Engineer: The target is a histone family DNA-binding protein from Aquificota. Its site mixes oily side chains with charged ones, so a binder faces the problem of covering the former without stranding the latter away from water.

The target sequence is: MTKAEIVEWILKNKNPEVSKKDVSDVVNAIFEKIIQELVTGEDGHKVQISGFGTFIVKKRAPKIGRNPKTKEEKLIPERFGISFKAGKHLKESLSK

The starting minibinder, 64 residues long, is: STYSRLSPKVRKAVDKAADDVLDTIDAATDDDDDDDSDDDTTATIIVNAIINAAVKVIDVMASS

Analyst: Every structure and binding outcome discussed here is a computational prediction, not a measurement. At the start, the binder's opening loop meets target Asp25, Asn28 and Glu32. Its first helix lies along target Ala29 through Glu37, and its second reaches target Trp9, Val23, Val26 and Phe31.

Engineer: The first trial changes the binder's leucine 6 to tyrosine, alanine 53 to phenylalanine and alanine 54 to leucine. What happens?

Analyst: The variant is far less likely to bind, by the model, and cannot be placed reliably. Both alanines sit in the second helix, grazing target Ile30, so larger side chains may not fit. The loop replacement could also contribute.

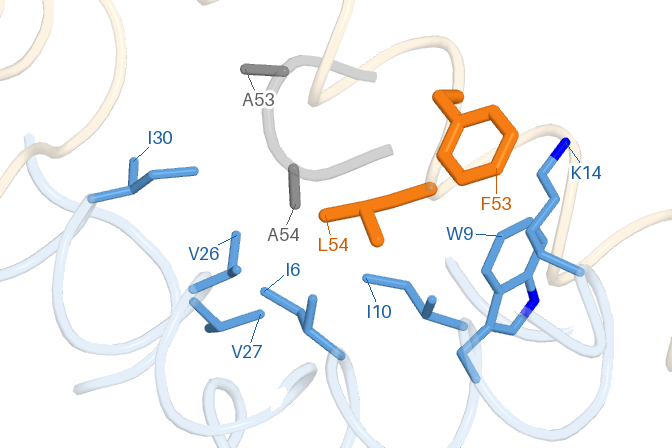
Alanine 54 to leucine and alanine 53 to phenylalanine are overlaid on the earlier pose near target Ile10, Val26 and Ile30, with old side chains gray, new ones orange and target residues blue. Throughout, dashed lines are the polar contacts of just the one model drawn; a bond that most other predictions lack is treated as absent in the text.

Engineer: What about isoleucine 51 to tryptophan with valine 57 to tryptophan?

Analyst: Binding is predicted to be far less likely. The original second-helix residues rest against target Trp9 and Val26, respectively, and no dependable arrangement emerges after the replacements. Bulky rings plausibly crowd surfaces that already meet.

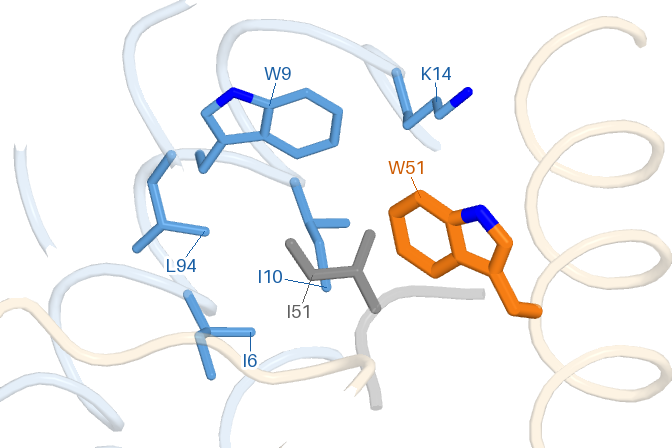
Isoleucine 51 to tryptophan is overlaid on the earlier pose near target Trp9 and Ile10.

Engineer: And leucine 6 to valine, leucine 22 to lysine and alanine 53 to proline?

Analyst: The model finds this far less likely to bind, with no trustworthy placement. Binder Leu22, in the first helix, originally meets target Ile34 and Glu37. Lysine brings charge to a partly oily patch, and proline tends to break helices; either could be responsible.

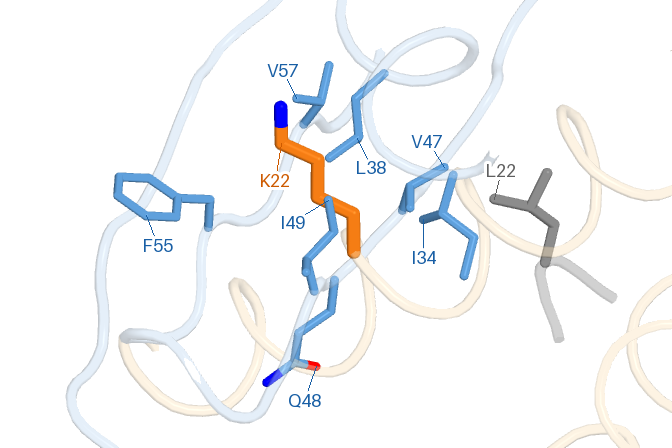
Leucine 22 to lysine is overlaid on the earlier pose near target Ile34 and Leu38.

Engineer: How do aspartate 15 to asparagine, isoleucine 50 to proline and isoleucine 58 to glutamate fare?

Analyst: They make binding far less likely in the prediction, and the binder's position becomes uncertain. They remove the charge paired with target Lys33, put proline in the helix facing target Phe31, and bring an acid to target Val18, Val23 and Val26. Any of these could be costly.

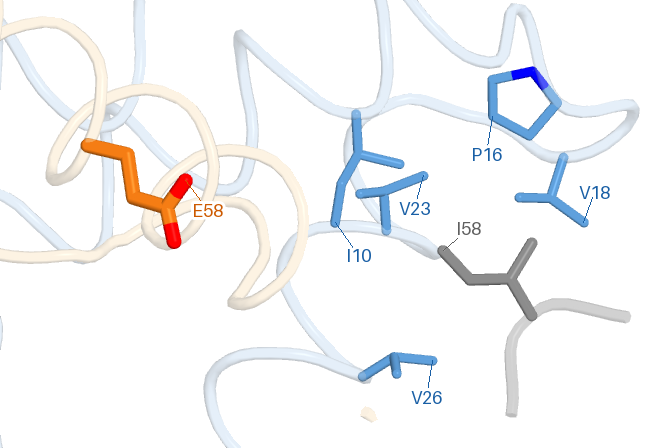
Isoleucine 58 to glutamate is overlaid on the earlier pose near target Val18, Val23 and Val26.

Engineer: What follows from leucine 6 to histidine, isoleucine 51 to methionine and alanine 62 to isoleucine?

Analyst: This one is less likely to bind, by the model. Methionine still meets target Trp9, and the new isoleucine reaches target Pro16. However, the binder shifts and its Tyr3 loses a backbone hydrogen bond to target Glu32, which may outweigh that gain.

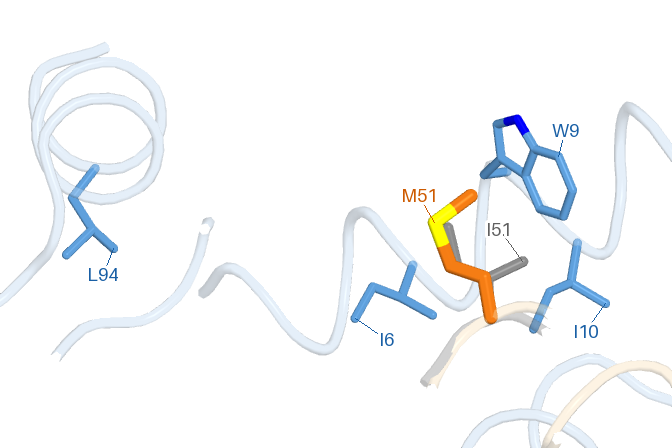
Isoleucine 51 to methionine appears beside target Trp9 and Ile10.

Engineer: Suppose we change valine 21 to tyrosine and aspartate 36 to histidine.

Analyst: Binding is about as likely as before in the model, so the start remains the working design. Tyrosine keeps valine's contact with target Ile34, while the loop histidine gives up a faint one with target Lys85. The binder shifts, trading contacts elsewhere.

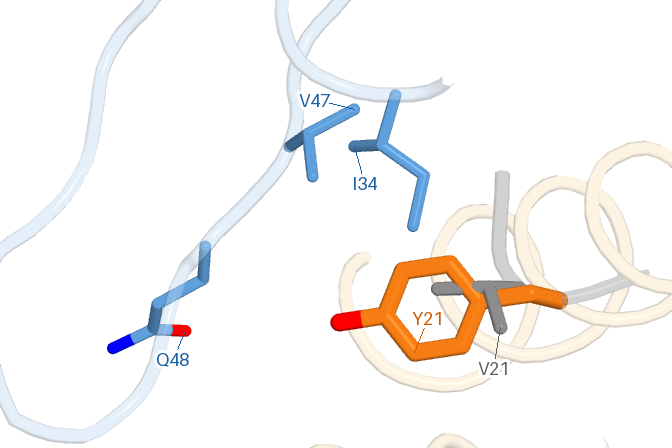
Valine 21 to tyrosine appears with target Ile34, Val47 and Gln48.

Engineer: What of leucine 6 to proline with alanine 43 to leucine?

Analyst: The pair is predicted to make binding less likely. The new second-helix leucine only brushes target Met1 and Phe52. The binder moves, and its Thr2 and Tyr3 lose their backbone hydrogen bonds to target Glu32, suggesting that this anchoring matters.

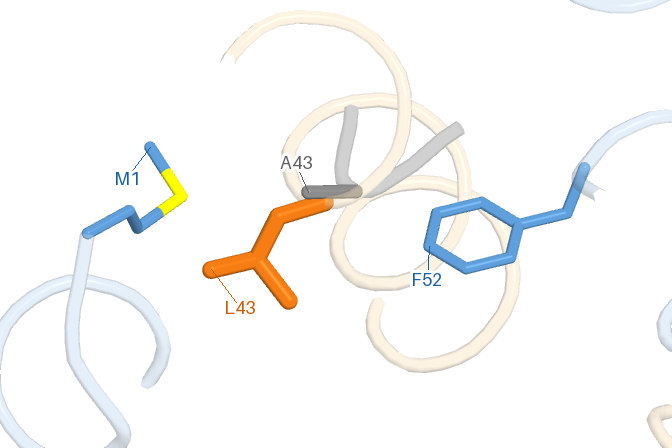
Alanine 43 to leucine is shown near target Met1 and Phe52, with the old binder overlaid on the new pose.

Engineer: Next come threonine 2 to alanine, aspartate 40 to leucine and isoleucine 58 to leucine.

Analyst: The result is more likely to bind, by the model, and becomes the working design. Binder Ala2 loses threonine's side-chain hydrogen bond to target Glu32 but keeps the backbone one and adds contact with target Ala29. Binder Leu58 stays against target Val23 and Val26, while binder Leu40 only skims target Ser93. These modest changes do not single out a cause.

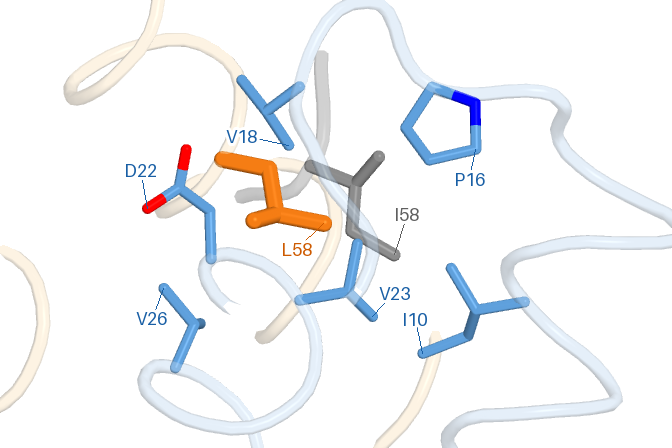
Isoleucine 58 to leucine is shown among target Val18, Val23 and Val26.

Engineer: On that design, what do leucine 22 to methionine and alanine 54 to threonine do?

Analyst: They make binding more likely in the model, and both are carried forward. Flexible methionine keeps target Ile34 and Glu37 and reaches Ile82 in place of Leu38. Threonine settles against target Ile10 and Val26, which alanine only grazes. Binder Ile25 also gains target Ser83, and binder Leu40 gains target Leu94 and Ser95. Better filling of small gaps is plausible, though the credit cannot be divided.

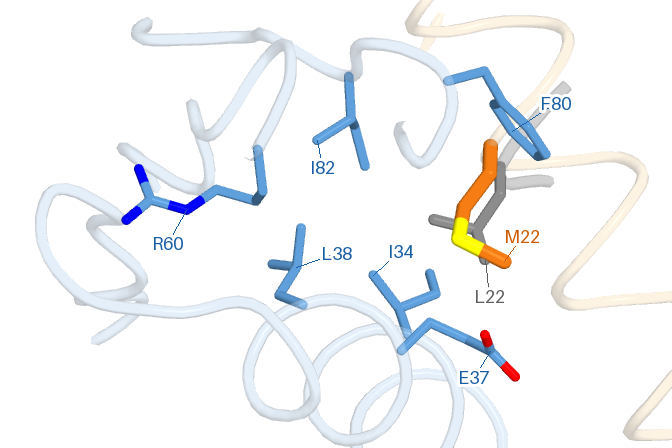
Leucine 22 to methionine appears with target Ile34, Glu37, Leu38 and Ile82.

Engineer: How about leucine 40 to methionine, alanine 43 to leucine and alanine 62 to tryptophan?

Analyst: By the model, that variant is far less likely to bind. Methionine retains target Leu94 but loses Lys91 and Ser95, and binder Asp39 loses its salt bridge to target Lys91. The new leucine meets target Phe84 and Leu90, and tryptophan meets target Glu17, but the added bulk may unsettle the second helix's fit.

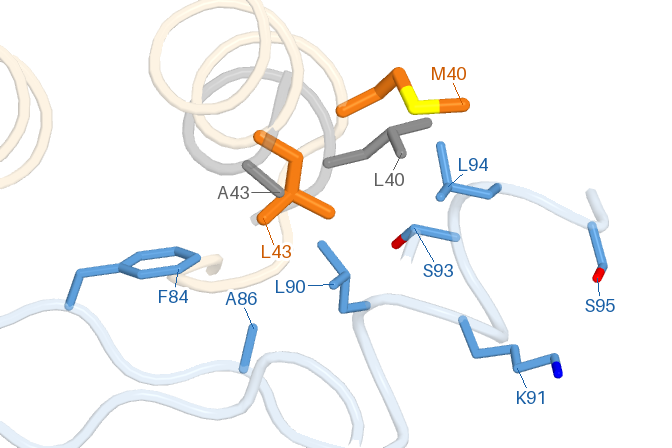
Alanine 43 to leucine and leucine 40 to methionine appear near target Phe84, Leu90, Lys91 and Leu94.

Engineer: And isoleucine 25 to threonine, threonine 29 to aspartate and isoleucine 46 to threonine?

Analyst: Predicted binding becomes far less likely. Binder Ile25, in the first helix, ordinarily covers target Phe55, Ile82, Ser83 and Phe84, with binder Thr29 and Ile46 sharing that patch. All three replacements let go of it, and the binder shifts. More polar side chains probably suit this largely oily surface poorly.

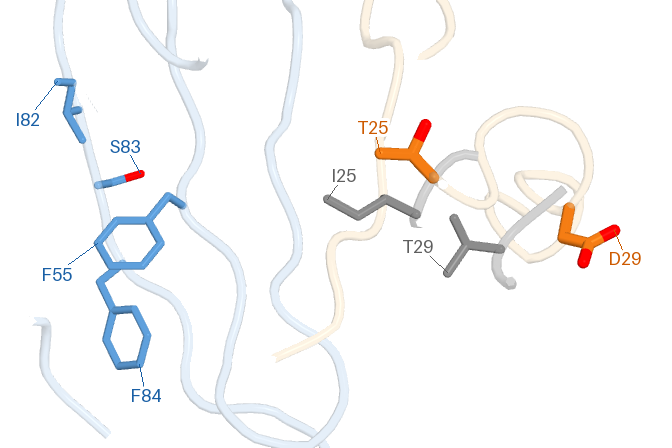
Isoleucine 25 to threonine and threonine 29 to aspartate are shown with target Phe55, Ile82, Ser83 and Phe84.

Engineer: What happens with alanine 2 to tyrosine, alanine 43 to glutamate and leucine 58 to valine?

Analyst: The model considers it less likely to bind. Tyrosine keeps alanine's contacts, valine still meets target Val23 and Val26, and glutamate finds no lasting partner. Binder Arg5 loses its salt bridge to target Asp25, which may be part of the cost.

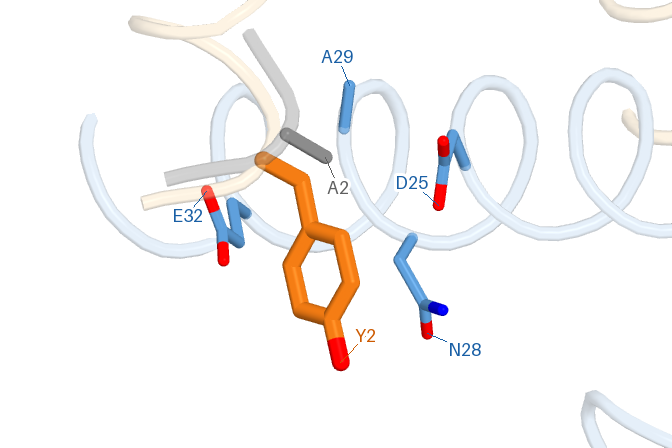
Alanine 2 to tyrosine appears beside target Asp25, Asn28, Ala29 and Glu32.

Engineer: Consider methionine 22 to leucine with aspartate 30 to leucine.

Analyst: Binding comes out less likely in the prediction. Binder residue 22 trades target Ile82 back for Leu38, and contacts with target Ser83 fall away. Binder loop residue 30 has no steady partner either way, which points toward methionine mattering without proving it.

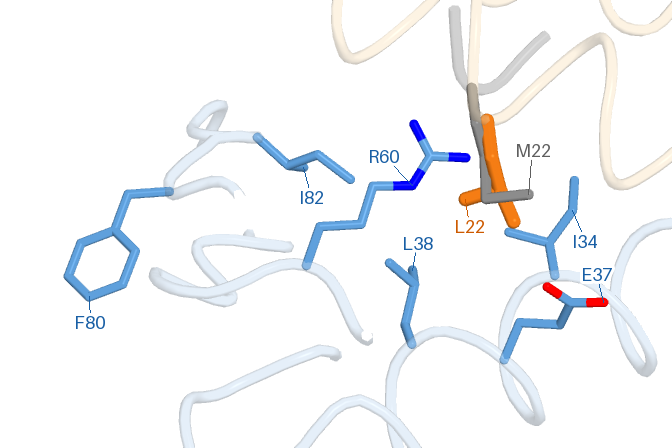
Methionine 22 to leucine is shown with target Ile34, Leu38 and Ile82.

Engineer: What about isoleucine 25 to threonine with threonine 54 to serine?

Analyst: This design is far less likely to bind, by the model. The binder shifts, and its residue 25 leaves the oily patch for a backbone hydrogen bond with target Lys46. Serine, lacking threonine's methyl group, only grazes target Ile10 and Val26. New hydrogen bonds apparently cannot repay the lost nonpolar contact.

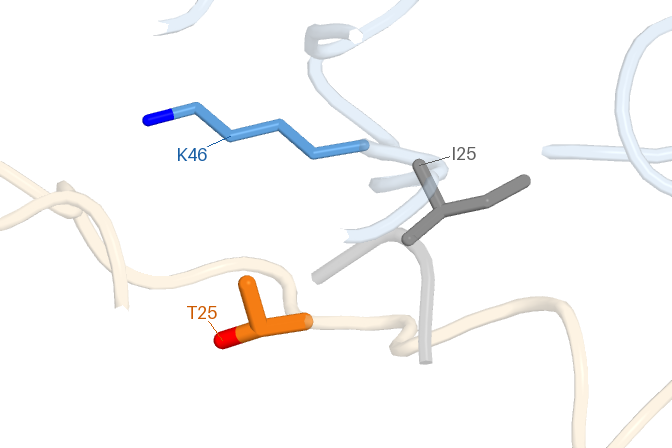
Isoleucine 25 to threonine is shown near target Lys46, with the old binder overlaid on the new pose.

Engineer: And aspartate 34 to asparagine with isoleucine 50 to methionine?

Analyst: The model makes this less likely to bind. Methionine keeps target Phe31 and Phe52 and adds Ile30, while the loop asparagine stays unengaged. Contacts with target Ser95 and Pro16 disappear, but others form, so the contacts offer no clear explanation.

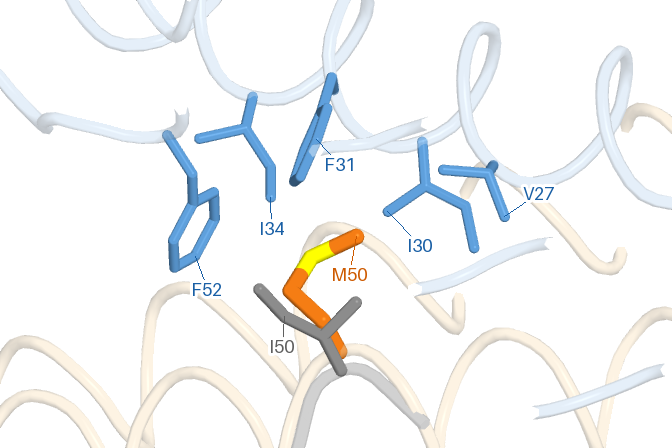
Isoleucine 50 to methionine appears among target Ile30, Phe31 and Phe52.

Engineer: How does methionine 22 to leucine fare alongside threonine 54 to serine?

Analyst: It is predicted to be less likely to bind. Leucine holds target Glu37 but loses Ile34 and Ile82, and serine sits only loosely by target Ile10 and Val26. Both positions seem less well filled.

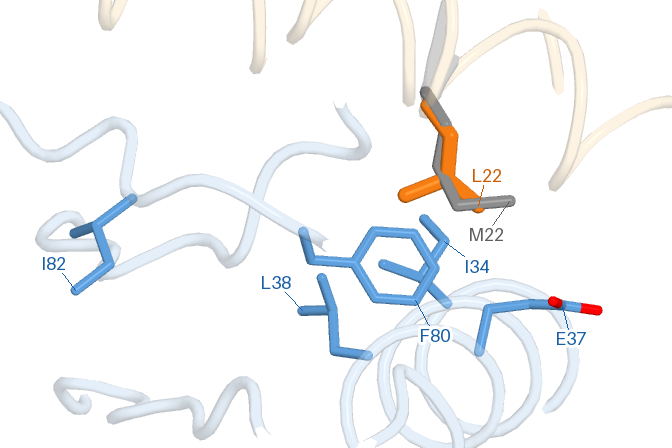
Methionine 22 to leucine is drawn beside target Ile34, Glu37 and Ile82.

Engineer: What of alanine 2 to arginine, aspartate 33 to glutamate and aspartate 39 to serine?

Analyst: The modelled likelihood of binding is essentially unchanged, and the working design stays. Arginine gains a salt bridge to target Asp25 but loses the backbone hydrogen bond to target Glu32, which binder Ser1 now engages. The new serine gives up the salt bridge to target Lys91, and the loop glutamate has no steady partner. Gains and losses may cancel.

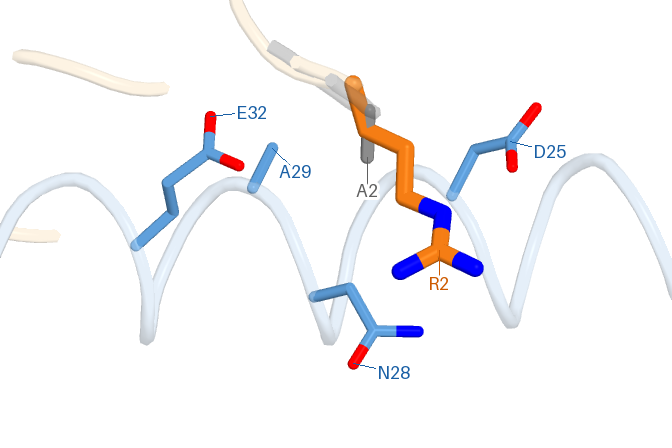
Alanine 2 to arginine appears with target Asp25, Asn28 and Glu32.

Engineer: And tyrosine 3 to methionine with threonine 44 to glutamine?

Analyst: That pair leaves the design less likely to bind, by the model. Methionine keeps target Ala29 but loses the backbone hydrogen bond to target Glu32, while glutamine, in the second helix, loses a light touch on target Leu94. Tyrosine's ring may help position the loop's backbone.

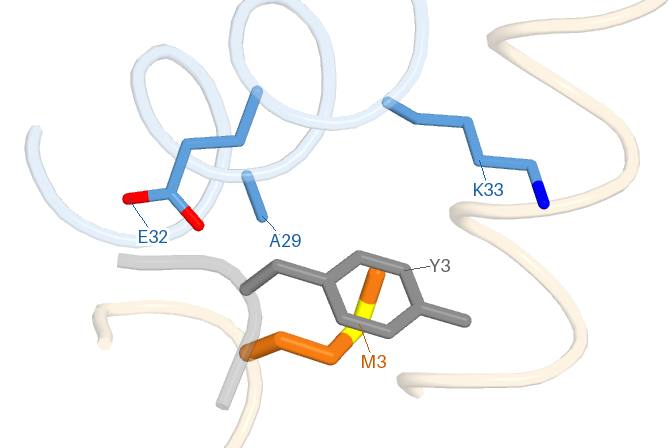
Tyrosine 3 to methionine is shown near target Ala29, Glu32 and Lys33.

Engineer: Which design comes out best overall?

Analyst: It is the one carrying threonine 2 to alanine, leucine 22 to methionine, aspartate 40 to leucine, alanine 54 to threonine and isoleucine 58 to leucine. By the model, it is far more likely to bind than the start, and its interface is confidently predicted.

Its sequence is: SAYSRLSPKVRKAVDKAADDVMDTIDAATDDDDDDDSDDLTTATIIVNAIINATVKVLDVMASS

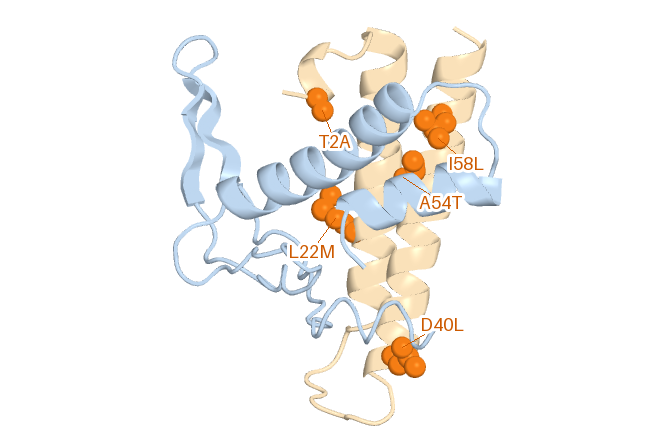
The whole final complex shows the target in pale blue and the binder in pale orange, with side chains that differ from the start as orange spheres.

Engineer: So what does this target want from a binder?

Analyst: The predictions favor a closely fitted, mostly nonpolar face, though every trial combines replacements, so individual preferences are inferences. On the binder's first helix, that means a flexible Met22 reaching target Ile34 and Ile82, and an oily Ile25 against target Phe55 and Phe84. On the second, it means medium-sized aliphatic residues at 40, 46, 50, 51, 57 and 58, with a compact Thr54 against target Ile10 and Val26.

At the polar edge, they favor an opening loop whose backbone hydrogen bonds to target Glu32, and salt bridges from binder Arg5 and Asp15 to target Asp25 and Lys33, respectively. They disfavor prolines in the helices, large rings along the second helix, enlarging binder Ala43, a polar side chain at binder position 25, and charges aimed at the target's oily patches.